Engineer: The target is an NlpC/P60 domain-containing protein from Streptomyces, possibly a single domain of it: MAHGRLGVPVIPLTDRRPAVIQQLHPGDLVFFRTRELPGKRIGHIGVYLGLDTADHPRFISSRKNAGGPTMGDKGGTSRLDGDGYYAQGLRGARRL

The starting binder is a nanobody: QVQLVESGGGLVQPGGSLRLSCAASGSTISFDLMGWYRQAPGEQRESVASMLRGGATVYADSVKGRFTISRDNAKNTVALQMNSLKPEDTAVYYCHAVSYRDDEFNSYWGQGTQVTVSS

Predicted complex (target, then binder):
Amino acid sequence: MAHGRLGVPVIPLTDRRPAVIQQLHPGDLVFFRTRELPGKRIGHIGVYLGLDTADHPRFISSRKNAGGPTMGDKGGTSRLDGDGYYAQGLRGARRL
Amino acid sequence: QVQLVESGGGLVQPGGSLRLSCAASGSTISFDLMGWYRQAPGEQRESVASMLRGGATVYADSVKGRFTISRDNAKNTVALQMNSLKPEDTAVYYCHAVSYRDDEFNSYWGQGTQVTVSS
């Protein structure tokens, strides 16, 4: 049978932004609530990349406003800290 | 019900190439992630390559520059082009897919295809 749960939780899926994210490792999936899908807990998925050279936690995802995959800030800030759109939308993470 | 079917495995000499393919059948589900894992005898299953909806990709360090994950949108398939194969790439390769529906993550696994790299 080829059906089951996705990996293990690193940050359990919640209805609010997690206060602690230091447990993330590069490669972890990160999950975001988005305003475009208000009836869904998760509207966007990224991959955690680790800390950048300024020690900000970064992710990559495919964003329509960026024209595709990005680790940069086009289409929204790619940091999990601070008060950017995706940082405020973070709702969970799982390790494959 | 969703079934993932791998193909393209086989026996190849070091330095050779193989292309794995994975097709989703029995469903029109659009997946949020598709990818490949591998497991060698006596080892834990490890992630090899993943592609998110919209094209973002992640690779294990041991395969970067040698393996390429791609998607055929017309056939709802994902492929893994494996070049410059080494004996340590010998493993069963599993297709994996994830969908997020009804506030639940659903994970699907194929049955695996054997890749053997040896003289």

Where does it sit?

Analyst: The structures are computed, as is every verdict on whether binding rises, falls or holds; nothing is measured. Numbering runs sequentially along each chain, without an antibody scheme. The binder's CDR2 loop lies against target strand residues G46, V47 and S61. Its CDR3 loop reaches target loop residues H3, G4, L6, R41, I42 and L96. Each step is compared with the reference, the best design so far.

Engineer: What does L52Q do in CDR2?

Analyst: Predicted affinity decreases. Leucine rests against target G46 and V47, and with glutamine no reliable binding arrangement emerges. A polar amide probably suits that nonpolar patch poorly.

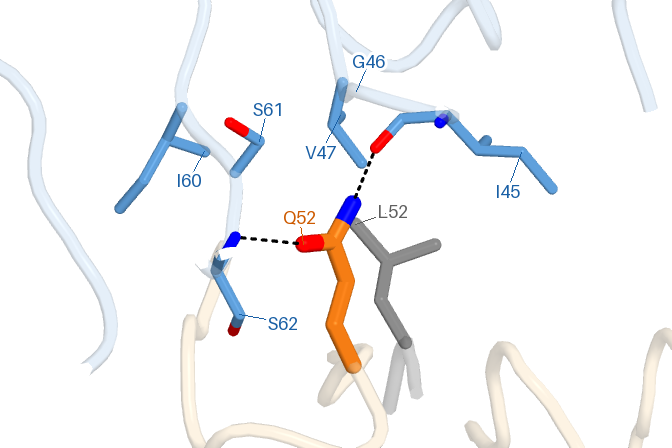
L52Q near target G46, V47 and I60, with the old side chain gray, the new one orange and target residues blue. In every panel, a dashed line is a polar contact in that particular model; some don't hold up in repeat predictions, and the text doesn't count them.

Engineer: And D103L, in CDR3?

Analyst: Predicted affinity is about the same. Aspartate touches target R41, whereas leucine touches neighboring K40. Contacts elsewhere are both gained and lost, perhaps balancing out. The mutation is not kept.

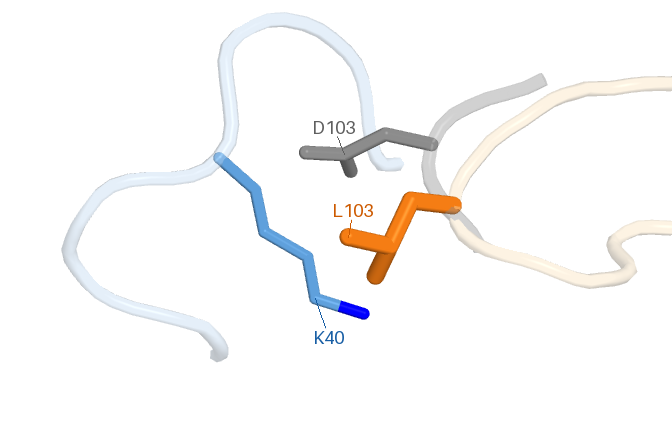
D103L beside target K40, with the old binder overlaid on the new pose.

Engineer: What about S107H, further along CDR3?

Analyst: It lowers predicted affinity. Serine lies against target L6 and shares a backbone hydrogen bond with target G4. The variant cannot be placed confidently; the larger polar ring may fit badly there.

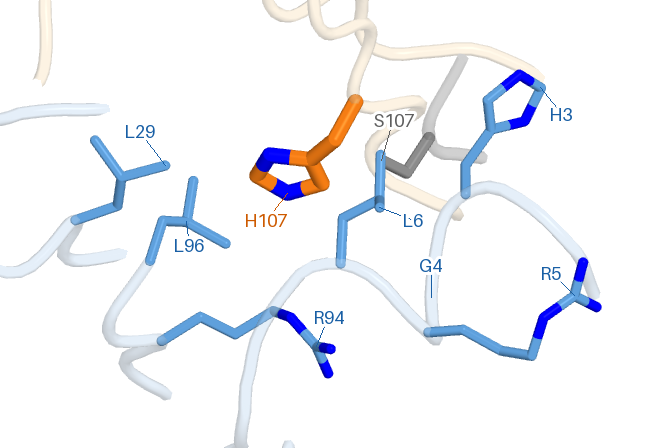
S107H with target G4, R5 and L6.

Engineer: How does G54N/S107D/Y108F fare?

Analyst: Predicted affinity decreases. In the reference, binder G54 grazes target S62 and P69, S107 meets target G4 and L6, and Y108 leans on target H3. The variant's placement is uncertain, and no single mutation can be blamed.

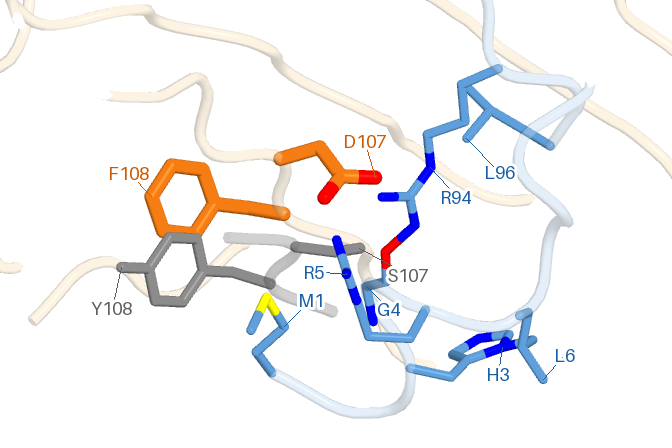
S107D and Y108F near target H3, G4 and L6.

Engineer: And S107N alone?

Analyst: Expected affinity drops. No dependable pose shows what becomes of serine's contacts with target G4 and L6. Together with histidine, this suggests that larger polar side chains are unwelcome here.

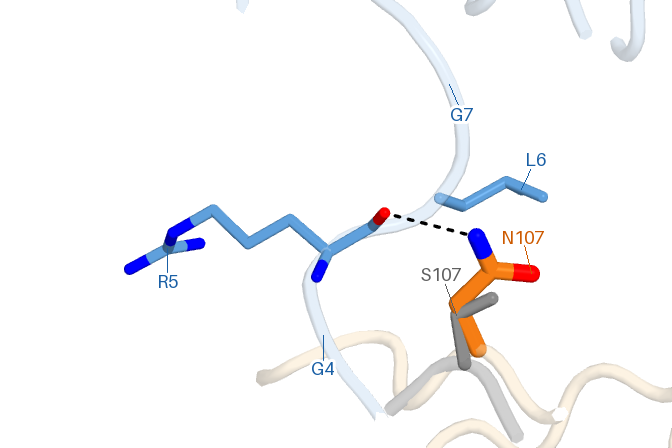
S107N alongside target G4 through G7.

Engineer: What happens with L33P in CDR1?

Analyst: Predicted affinity falls. Leucine only brushes target L29, and the variant has no trustworthy pose, so contacts explain little. Proline removes a backbone NH and restricts the chain, which might distort the loop.

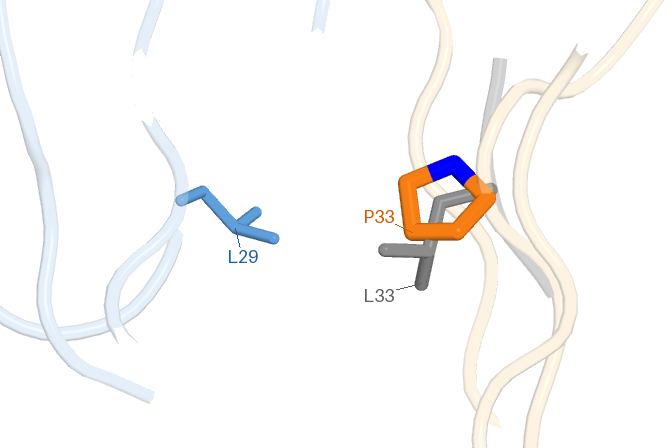
L33P near target L29, with the variant overlaid on the earlier pose.

Engineer: What of D32Y/V58F/S107N, spanning all three CDRs?

Analyst: The combination decreases predicted affinity. The original residues touch target I45, V47 and L6 respectively, while their replacements cannot be located reliably. Since S107N is unfavorable alone, this says little about the two aromatics.

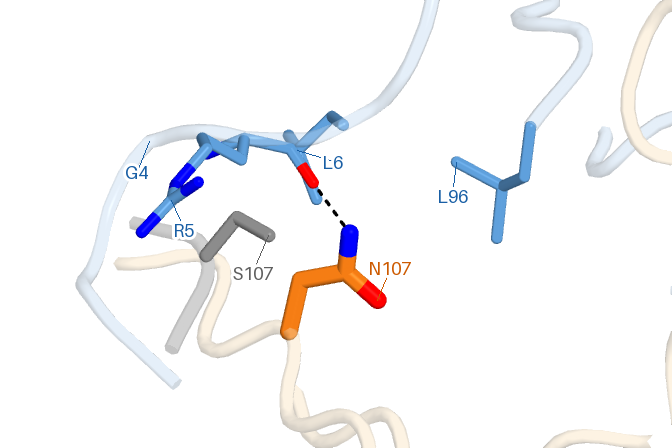
S107N from the triple mutant, with target G4, L6 and L96.

Engineer: And Y100D/F105W/N106L, all in CDR3?

Analyst: Predicted affinity goes down. Binder Y100 rests on target I42 and hydrogen-bonds to its backbone, F105 nestles among target L6, L13 and F31, and N106 touches target H3. The variant finds no convincing pose. Losing one ring or enlarging another could be responsible, but the effects are not separated.

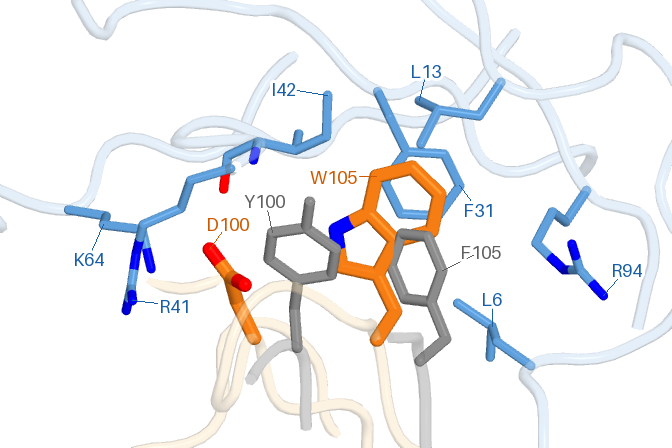
F105W and Y100D with target L6, L13, F31 and I42.

Engineer: What does Y108H do at the end of CDR3?

Analyst: Predicted affinity holds roughly steady, and the reference stays. Histidine only skims target H3, where tyrosine makes firmer contact, and binder W109 loses its backbone bond to target A2. These contacts seem to contribute little.

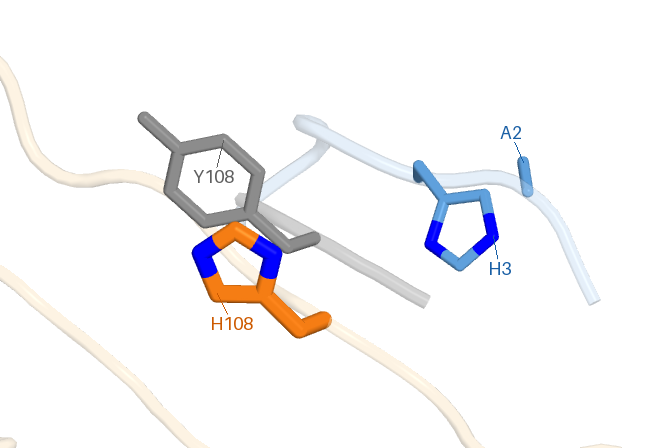
Y108H beside target A2 and H3.

Engineer: And G55S in CDR2?

Analyst: There is little change in predicted affinity, so glycine remains. Both residues hydrogen-bond to target S62 through the backbone, which may explain why the added side chain matters little. Binder W109 again loses its bond to target A2.

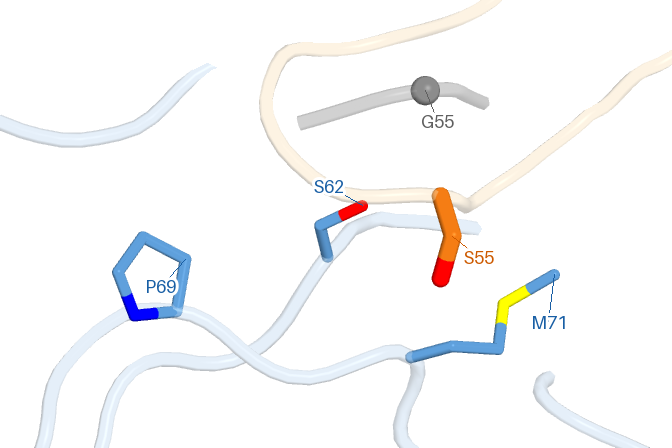
G55S near target S62, P69 and M71.

Engineer: How about Y100S?

Analyst: Predicted affinity decreases. Serine is probably too short to reproduce tyrosine's packing and hydrogen bond at target I42, although the variant's pose is too uncertain to confirm that.

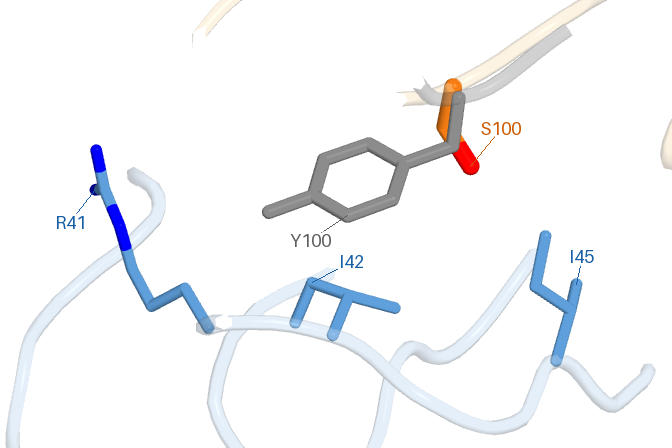
Y100S with target R41, I42 and I45, the variant overlaid on the earlier pose.

Engineer: What comes of V58Y/F105Y/S107P?

Analyst: Predicted affinity increases, and this becomes the reference. The binder shifts on the target. Where valine touches target V47, Y58 also reaches target P26 and G27. The ring at 105 keeps target F31 but trades L6 and L13 for L29 and R94. Proline, which has no backbone NH, loses the bond to target G4 and only grazes L6.

Binder W109 gives up its bond to target A2 and settles against target L6 and L96, while binder V98 and Y108 lose contacts. The broader reach of Y58 may help, but this step cannot divide the credit.

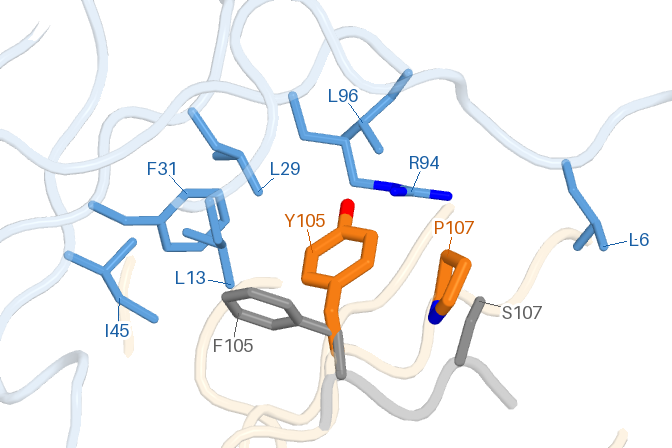
F105Y and S107P with target L6, L29, F31 and R94.

Engineer: From that reference, what does Y58Q do?

Analyst: Predicted affinity decreases sharply. The ring covering target P26, G27 and V47 is gone, and no reliable pose remains. A flexible amide apparently cannot replace that broad, flat surface.

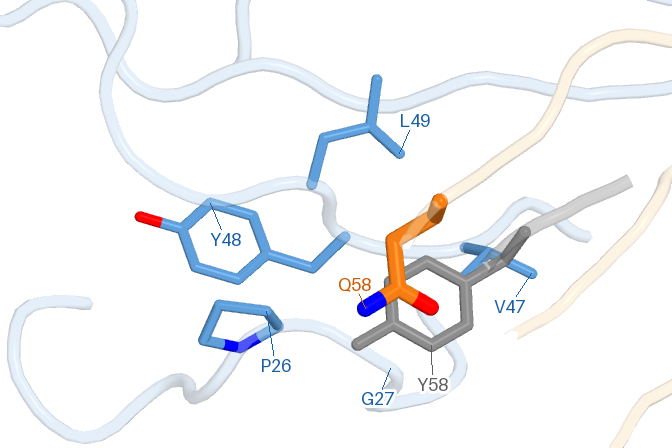
Y58Q near target P26, G27 and V47.

Engineer: And H96M, at the base of CDR3?

Analyst: It brings a large increase in predicted affinity and is carried forward. Both histidine and methionine contact target L96, but flexible, nonpolar methionine plausibly fits a leucine better. Binder framework residue R45 also gains a hydrogen bond to the backbone of target G4. Meanwhile, binder A56 loses its bond to target S62, and W109 its contact with target L6.

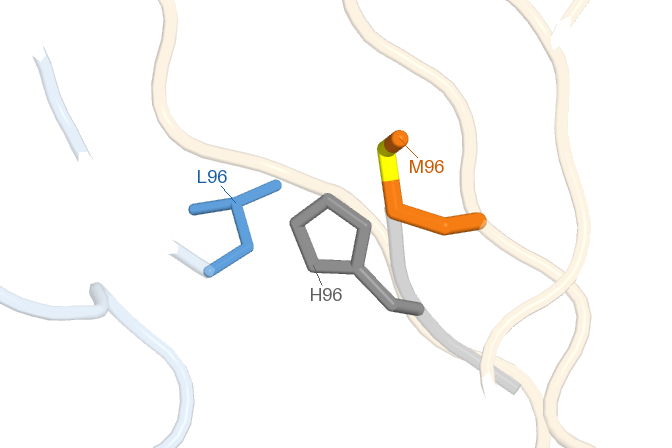
Binder mutation H96M beside target L96.

Engineer: What about Y58T?

Analyst: Predicted affinity falls steeply. In this reference, tyrosine spans target P26, G27, V47 and L49 and hydrogen-bonds to the backbone of P26. Threonine retains only V47 and L49. It has a hydroxyl too, but seemingly lacks the reach to use it.

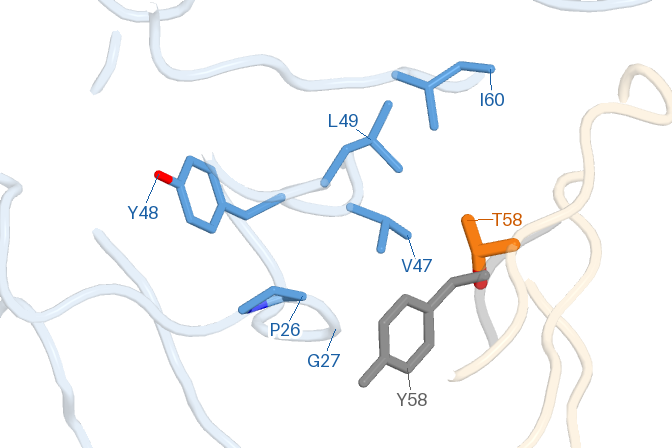
Y58T with target P26, G27, V47 and L49.

Engineer: How does Y100N turn out?

Analyst: Predicted affinity is essentially unchanged, and tyrosine stays. Here Y100 merely brushes target K40 and G43, while asparagine makes a backbone hydrogen bond with K40. The ring is less engaged than in the starting pose, which may be why replacing it costs less than it does in Y100S.

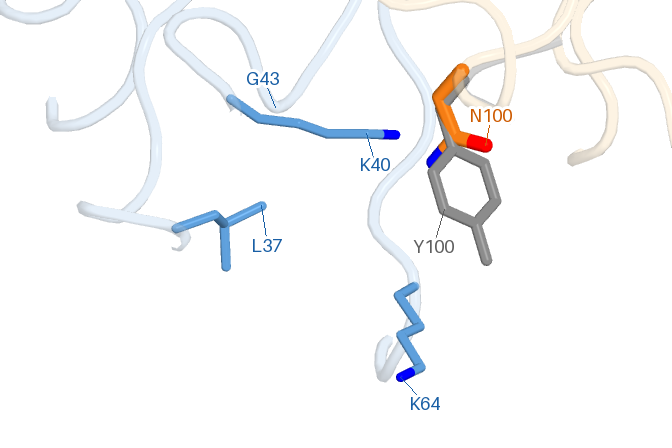
Y100N near target L37, K40 and G43.

Engineer: And P107N?

Analyst: A large decrease in predicted affinity follows. Proline by now sits against target L6 and L96, whereas asparagine only skims target H3, R5, L6 and G7. The binder shifts: A56 regains target S61 and S62, but R45, L52 and Y58 lose their contacts with target G4, I60 and L49 respectively. Proline's rigid, nonpolar ring probably suits the two leucines and steadies the loop.

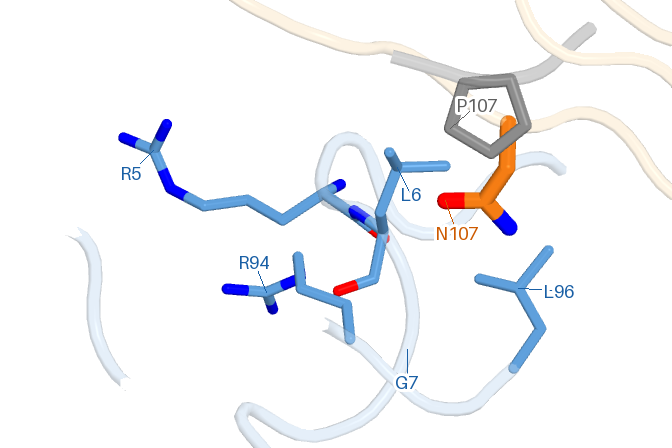
P107N with target R5, L6, G7 and L96.

Engineer: What does N106L do by itself?

Analyst: Predicted affinity increases, making this the reference, even though the mutation is also part of an earlier unfavorable trio. Asparagine touches target L6, yet leucine has no consistent target contact, so direct packing does not explain the gain. Binder Y100 picks up target G43 and binder D103 picks up target K40, suggesting an indirect effect on loop shape.

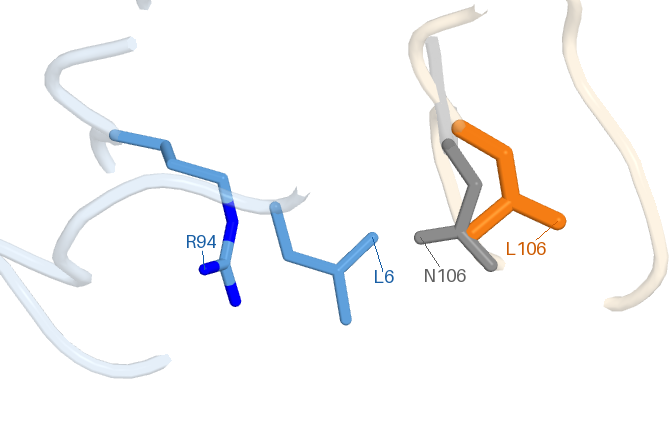
N106L near target L6 and R94.

Engineer: Which design is best overall?

Analyst: The one carrying V58Y/H96M/F105Y/N106L/S107P. Its predicted affinity is far above the starting design's, and its interface is modelled with confidence: QVQLVESGGGLVQPGGSLRLSCAASGSTISFDLMGWYRQAPGEQRESVASMLRGGATYYADSVKGRFTISRDNAKNTVALQMNSLKPEDTAVYYCMAVSYRDDEYLPYWGQGTQVTVSS

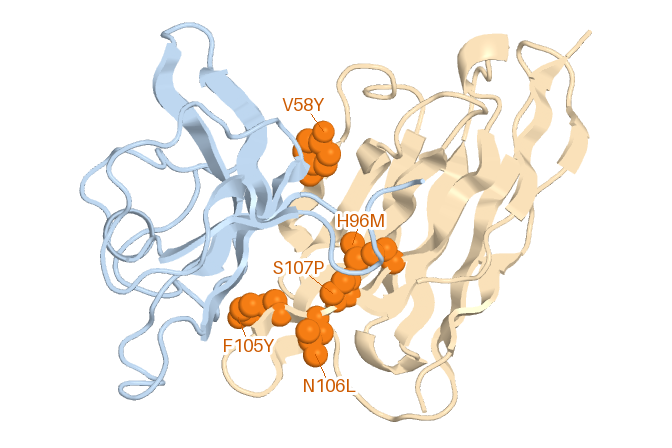
The final complex, with the target pale blue, the binder pale orange and side chains that differ from the start as orange spheres.

Engineer: So what does this target want from a binder?

Analyst: The predictions most clearly favor tyrosine at binder position 58, covering target P26, G27 and V47; nonpolar methionine at 96, against target L96; and compact proline at 107, against target L6 and L96. Leucine at 106 is favored too, apparently indirectly.

In the final model, binder L52 supplies nonpolar packing against target I45 and I60, while R53 and G54 make backbone hydrogen bonds to target S62. Binder Y105 lies against target F31, I42 and I45 and bonds to the backbone of G43 and H44, though its contribution is never isolated. Binder Y100 engages target I42, and binder D103 forms a salt bridge with target R41, but each tolerates a substitution in an earlier reference.

The predictions argue against glutamine at 52, proline at 33, glutamine or threonine at 58, histidine or asparagine at 107 and, at least in the starting pose, serine at 100. Broadly, they favor covering the target's nonpolar patches with aromatic or nonpolar side chains, with polar groups placed to reach its backbone.